# Side-chain swaps in a minibinder against a Halobacteriales cyclase

A phenylalanine on one strand of the target, a cyclase from Halobacteriales, lay beneath a cluster of aromatic side chains from the starting binder, an 80-residue design with two helices. All structures and binding changes described here were computed, not measured in the laboratory.

Target sequence: MVTPETMVTIRLETHVDAPTERVFDLARSVDVRRTAAGSGVAPIAGAVAGLSEPGESTVWRVSLLGKRFELTTKVTAYSRPNHFRWTMTDGPMETFVHDHFFGFEDADDPEDGTVLRDVLTFETPLGPVGRVFDRAAEQRFTSILEERNAFVKRVAESDEWTQYVAE

Starting binder: MKGLTPKELRRLSKEIKADMEKDIREMREDLKWFWKNYKRYKKKGDKKNAQFFLDAYIESKKEYKNYVKAYKKFVKKYLG

Co-folded model of the target and the binder:
């Protein structure tokens, strides 16, 4: 049974002036995630490069509060160009699920823009009394996603995207 | 909750309540956005992508309803 008082949810919306398929492929690129995140997040095993494909797993090393931990994510849902999901299969959380949704920009010129919506939910084993730790984790993952999304936006809106997505 | 004074428990409970209320508002925005994309793809005749957003809307509406129930139970138990 899900207990909302122990769940952390992060929602972000990023507006990218680029085709949906380009934004989708950039968001699933391990190379984009590695480059955008700087030294605090790195792929260390599994699929460590290229575009994440359905069923693939990557082990990430993540820094939080001066400590390192490993988080294994697997692509557990995939519907190009609208949605993919990373689910933790090994790591320090009780649950960790990251949905990426891609849809139209607003009404007047939808062909030229994409809205990327991230929904990341996780539950730590600390429960309600560990809320200080939960807020630190929330802030850390929010920063990681904001950096990734800013990088995706910049790359998608320039000629740089061809470095990450082959034709 | 273990190790908390009654005053600390009430403060924590109010913080959790506020977090859940934020989640509820954001889940409503998700529902609007899924529905907007469904209508847009349907208007374009893109049945596959329209179906994706319809399914996302239906599933998210179930999650929303369950979350509101959990919110009401939490408020009643800890703040009621």
């Amino acid at each position: 049974m899900v207990t909302p008082e122990t769940m952390v949810t992060i929602r972000l919306e990023t507006h990218v002036d680029a085709p949906t398929e380009r934004v989708f492929d950039l968001a699933r690129s391990v190379d984009v995630r590695r480059t955008a995140a700087g030294s605090g997040v790195a792929p260390i095993a599994g699929a460590v490069a290229g575009l994440s494909e359905p069923g693939e797993s990557t082990v990430w090393r993540v820094s939080l509060l001066g400590k390192r931990f490993e988080l294994t994510t697997k692509v557990t849902a995939y519907s190009r160009p609208n949605h993919f999901r990373w689910t933790m299969t090994d790591g320090p959380m009780e649950t960790f699920v990251h949905d990426h949704f891609f849809g139209f920009e607003d009404a007047d010129d939808p062909e030229d823009g994409t809205v990327l919506r991230d929904v990341l939910t996780f539950e730590t084993p600390l429960g309600p009394v560990g809320r200080v730790f939960d807020r630190a984790a929330e802030q850390r993952f929010t920063s990681i996603l904001e950096e990734r999304n800013a990088f995706v936006k910049r790359v998608a809106e320039s000629d740089e995207w061809t470095q990450y997505v082959a034709e | 909750m273990k190790g908390l004074t009654p005053k600390e428990l009430r403060r924590l409970s109010k913080e959790i309540k506020a977090d859940m209320e934020k989640d509820i508002r954001e889940m409503r925005e998700d529902l609007k956005w899924f529905w907007k994309n469904y209508k847009r793809y349907k208007k374009k005749g893109d049945k596959k992508n329209a179906q994706f957003f319809l399914d996302a809307y239906i599933e998210s509406k179930k999650e929303y309803k369950n979350y509101v129930k959990a919110y009401k139970k939490f408020v009643k138990k800890y703040l009621g």

That phenylalanine, target F101, met binder W33, F34 and F52. The site also included target N82, the loop around F104, the arginines R11, R117, R131 and R135, and a patch at P4 and E5.

## Round 1: I16R/N49L

Against the starting design, I16R/N49L likely lost on binding by a large margin. In helix 1, I16 had rested against target E5 and R131. Arginine hydrogen-bonded to the backbone of target P4 and M7 but brought its positive charge close to R131. In helix 2, L49 lay against target N82, which N49 had only grazed. Charge repulsion was a plausible cause, although neither swap was tested alone.

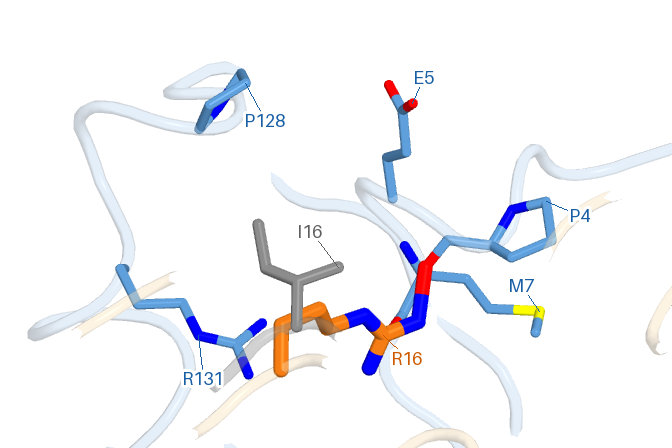
Binder I16R near target P4, E5, M7, P128 and R131, with the old side chain gray, the new one orange and target residues blue. Throughout, dashed lines are the polar contacts of just the one model drawn; the discussion ignores those that don't recur across predictions.

## Round 2: F52L/Y67F

The F52L/Y67F mutant was predicted to have much lower affinity. F52, in helix 2, had covered target S79, N82, H83 and F101, whereas leucine reached only N82 and H83. F67 kept the tyrosine's contact with target P4. Elsewhere, binder E15 lost its salt bridge to R131. The smaller footprint suggested that this patch suited an aromatic ring, though the missing hydroxyl at 67 may also have mattered.

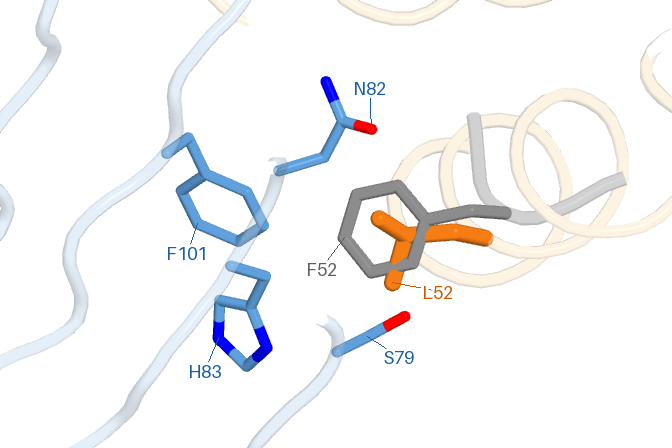
Binder F52L with target S79, N82, H83 and F101.

## Round 3: E29D

With E29D in place, the binder was expected to hold the target about as before. The shorter acid in helix 1 formed a salt bridge with target R117, which glutamate had merely brushed. It also sat near the negative charge of target E13, so attraction and repulsion may have cancelled.

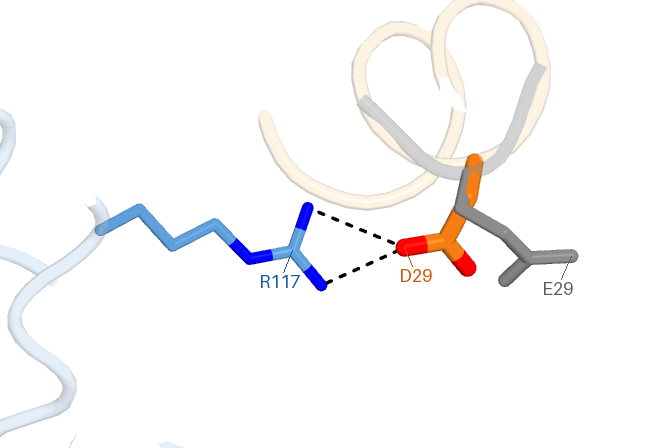
Binder E29D beside target R117.

## Round 4: K36R

The predicted effect of K36R on binding was an improvement. K36, in helix 1, had made no lasting contact with the target, and arginine lay near the like charge of target R117. These contacts did not explain the gain. The variant became the best design so far.

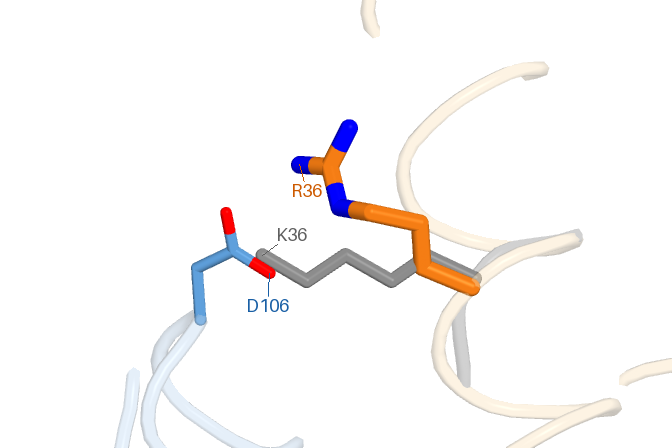
Binder K36R near target D106.

## Round 5: E26H/K44E

When E26H/K44E was modeled, the complex was about as stable as before. In helix 1, histidine stayed against target R11 but gave up the salt bridge of E26, while E44 lost the lysine's faint contact with target F104. Binder D30 also paired with R11, perhaps making the bridge from 26 dispensable. Neither swap was kept.

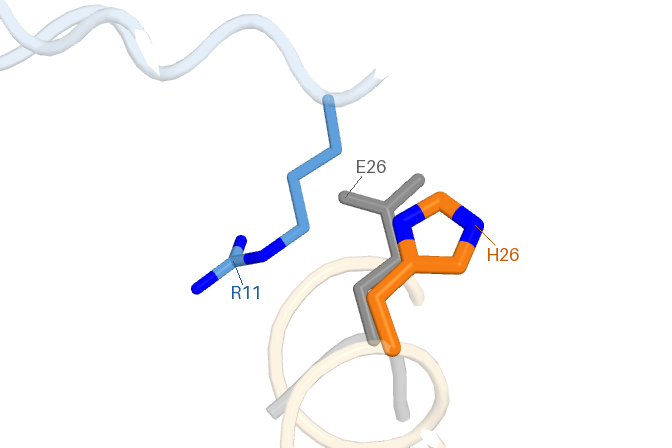
Binder E26H beside target R11.

## Round 6: K2E/M27Q

The K2E/M27Q variant's predicted grip was no tighter or looser than before. K2, in the N-terminal loop, had skimmed target V129, and glutamate made no persistent contact. At 27 in helix 1, methionine and glutamine alike only grazed target R11. Both positions seemed too peripheral to matter much, and the pair was dropped.

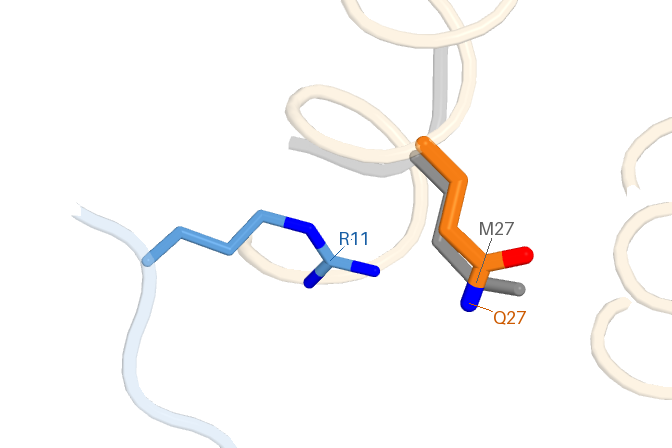
Binder M27Q near target R11.

## Round 7: L12D

Against the best design so far, L12D likely tied on binding. Aspartate gave up the helix 1 leucine's contacts with target P128 and R131, and binder D19 lost its salt bridge to R131. This edge of the interface apparently tolerated some loss of contact. L12 stayed.

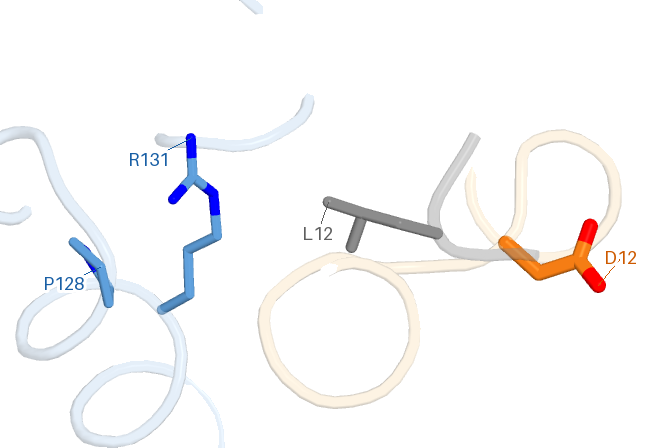
Binder L12D with target P128 and R131.

## Round 8: K44E/F53L

The K44E/F53L mutant was computed to have far lower affinity. E44 again left target F104, while L53, in helix 2, met target N82 as phenylalanine had. Farther away, binder W33 lost its contact with V115 and its hydrogen bond to the F104 backbone, and the E15 salt bridge to R131 broke. Since K44E had been tolerated in round 5, F53L was the likelier cause, perhaps because the ring helped position nearby side chains.

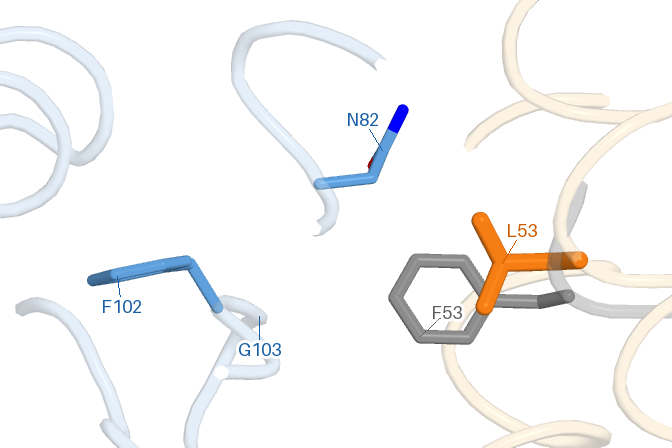
Binder F53L with target N82, F102 and G103.

## Round 9: E15D/N49S

Once E15D/N49S was introduced, the binder was predicted to bind more tightly. D15, in helix 1, traded the salt bridge to target R131 for a glancing contact, while S49 hydrogen-bonded to target N82. Around it, binder Y41 regained a hydrogen bond to N82, K44 settled against F104, and K48 bonded to the R80 backbone. A small polar residue may have let this region seat more closely, but the two swaps were not separated. Both were carried forward.

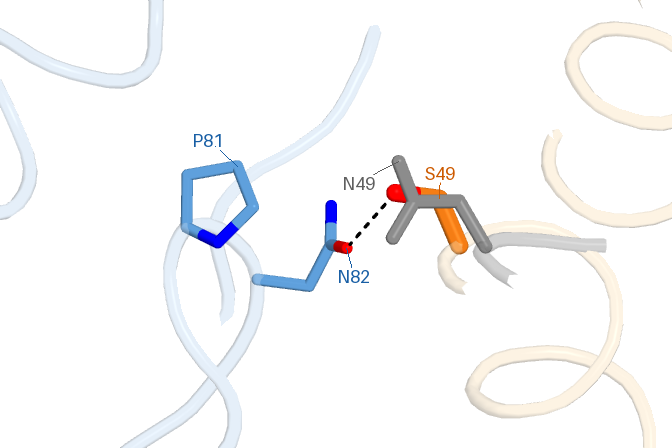
Binder N49S with target P81 and N82.

## Round 10: D23N/R40I

Judged against the best design so far, D23N/R40I brought a predicted improvement. In helix 1, N23 hydrogen-bonded to target R11, which aspartate had only brushed. I40 gave up the arginine's hydrogen bond to the backbone of target A107 and lay against both F104 and A107, nonpolar partners suited to a branched hydrocarbon. Either swap could have supplied the gain, and both were retained.

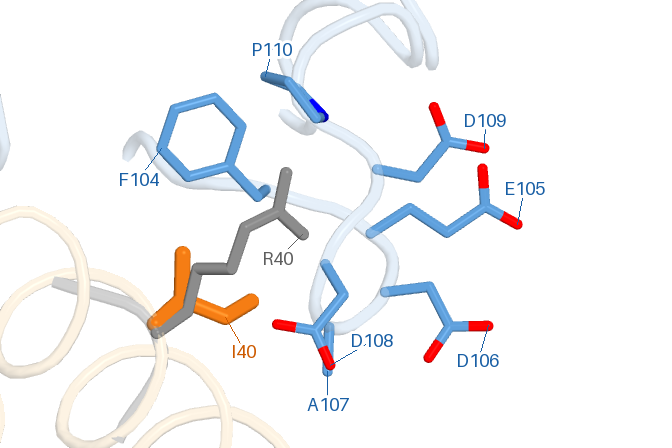
Binder R40I against the target loop from F104 to P110.

## Round 11: D15S/K43N

Modeling D15S/K43N left the stability of the complex essentially unchanged. S15 gained a hydrogen bond to target R131, while N43, also in helix 1, lost the lysine's salt bridge to target D108. The changes may have offset each other, or both may have been minor. The pair was not adopted.

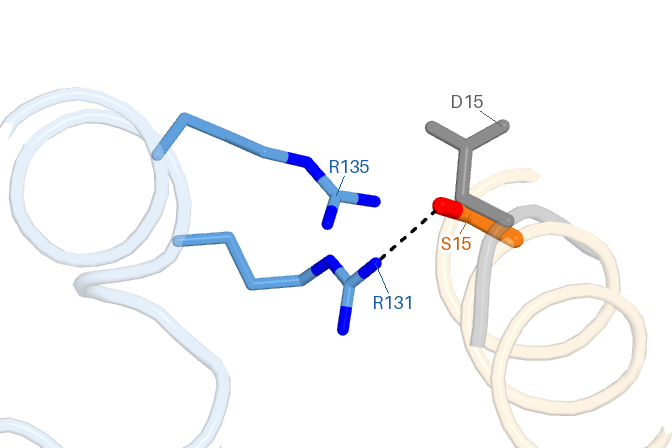
Binder D15S with target R131 and R135.

## Round 12: L4I/Y41Q

The L4I/Y41Q variant was expected to grip the target about as firmly as before. I4, in the N-terminal loop, lost the leucine's contact with target V129. Y41, in helix 1, had hydrogen-bonded to target N82 and leaned on F104, but glutamine only skimmed them, and binder K44 also left F104. These contacts appeared dispensable, although the original residues were kept.

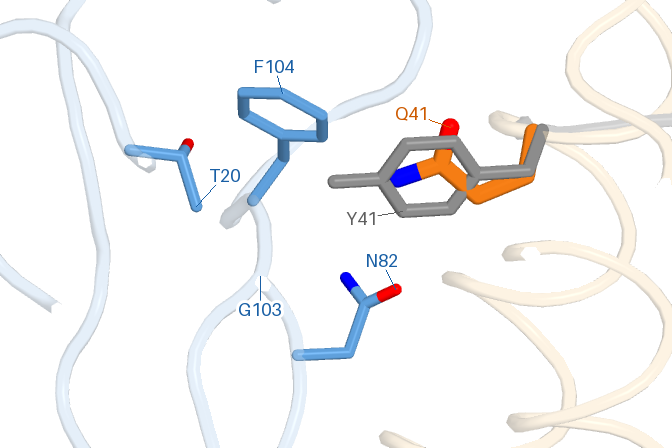
Binder Y41Q with target T20, N82, G103 and F104.

## Round 13: F52Y

F52Y likely tied with the best design so far on binding. Tyrosine preserved the ring's contacts with target S79, N82, H83 and F101 and added a hydrogen bond to H83. Together with round 2, this suggested that the ring mattered more than an extra polar group. F52 remained.

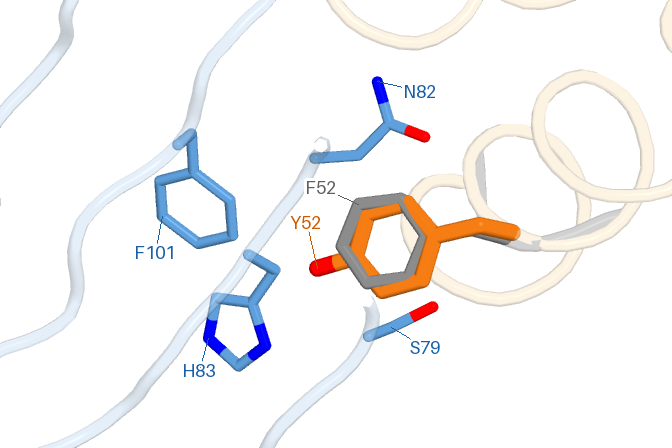
Binder F52Y with target S79, N82, H83 and F101.

## Round 14: R36Q/I40V

The R36Q/I40V mutant was predicted to be roughly neutral for affinity. Q36 lost the arginine's slight contact with target E105, and V40 met F104 and A107 as isoleucine had. Elsewhere, binder D15 gained a salt bridge to R135 and W33 lost its backbone hydrogen bond. A smaller branched residue seemed adequate at 40, and the earlier benefit of R36 remained unexplained. Neither swap was kept.

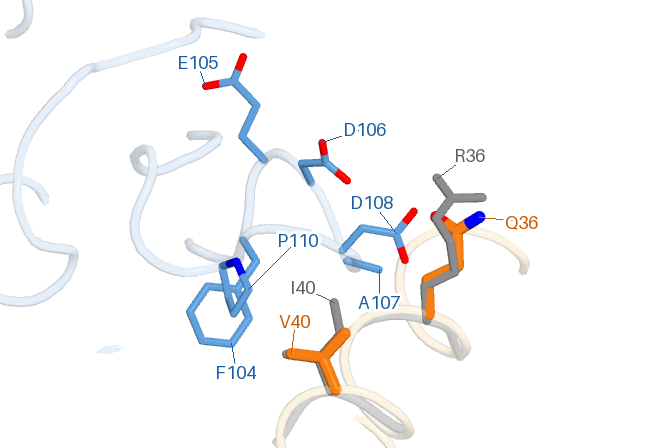
Binder I40V and R36Q with target F104 to D108 and P110.

## Round 15: M20I/F53L

With M20I/F53L in place, the binder was predicted to bind more loosely. M20, in helix 1, had reached target P4 and E5, whereas isoleucine met only P4. L53 still touched N82, but binder W33 and K48 lost their hydrogen bonds to the target backbone. The W33 bond had also broken in round 8, again casting suspicion on F53L, although that swap was never isolated.

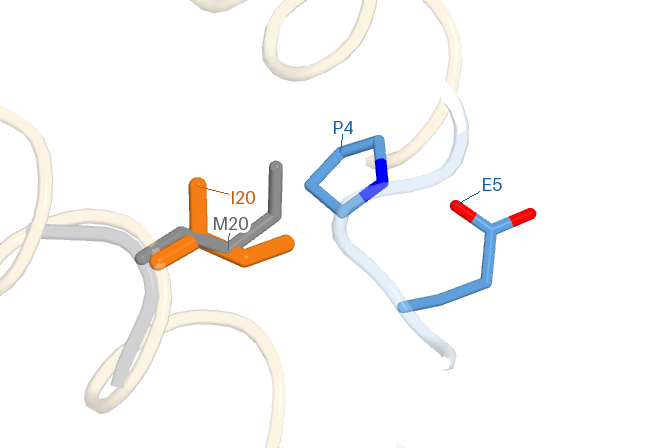
Binder M20I with target P4 and E5.

## The final design and what the target favors

The best design overall emerged in round 10 and carried E15D/D23N/K36R/R40I/N49S. It was predicted to bind far better than the start, with a confidently modeled interface.

Final binder: MKGLTPKELRRLSKDIKADMEKNIREMREDLKWFWRNYKIYKKKGDKKSAQFFLDAYIESKKEYKNYVKAYKKFVKKYLG

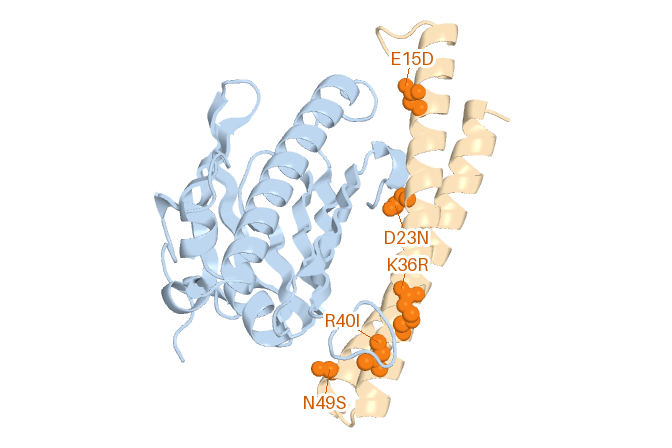
The final complex, with the target pale blue, the binder pale orange and side chains that differ from the start as orange spheres.

The predictions favored an aromatic core, with phenylalanine or tyrosine at binder 52 over target S79, N82, H83 and F101, and phenylalanine at 53 beside N82. Binder W33, F34 and N37 lay along target F101 to F104, and D30 paired with R11 and R117, but these were never swapped, so their importance rested on contacts alone.

Around that core, the preferred designs had a small polar serine at 49 facing N82, a branched nonpolar residue at 40 against F104 and A107, and asparagine at 23 near R11, each introduced as part of a pair. Arginine outperformed lysine at 36, though glutamine was tolerated alongside I40V. The N-terminal loop and positions 12, 15, 26, 27, 29, 41 and 43 accepted substitutions, and an added salt bridge or hydrogen bond did not guarantee a predicted gain.

The changes to avoid, all inferred from paired swaps, were chiefly leucine in place of the rings at 52 or 53 and a positive charge at 16 beside target R131. The predictions also gave reason for caution with N49L, Y67F and M20I, which appeared only in losing pairs.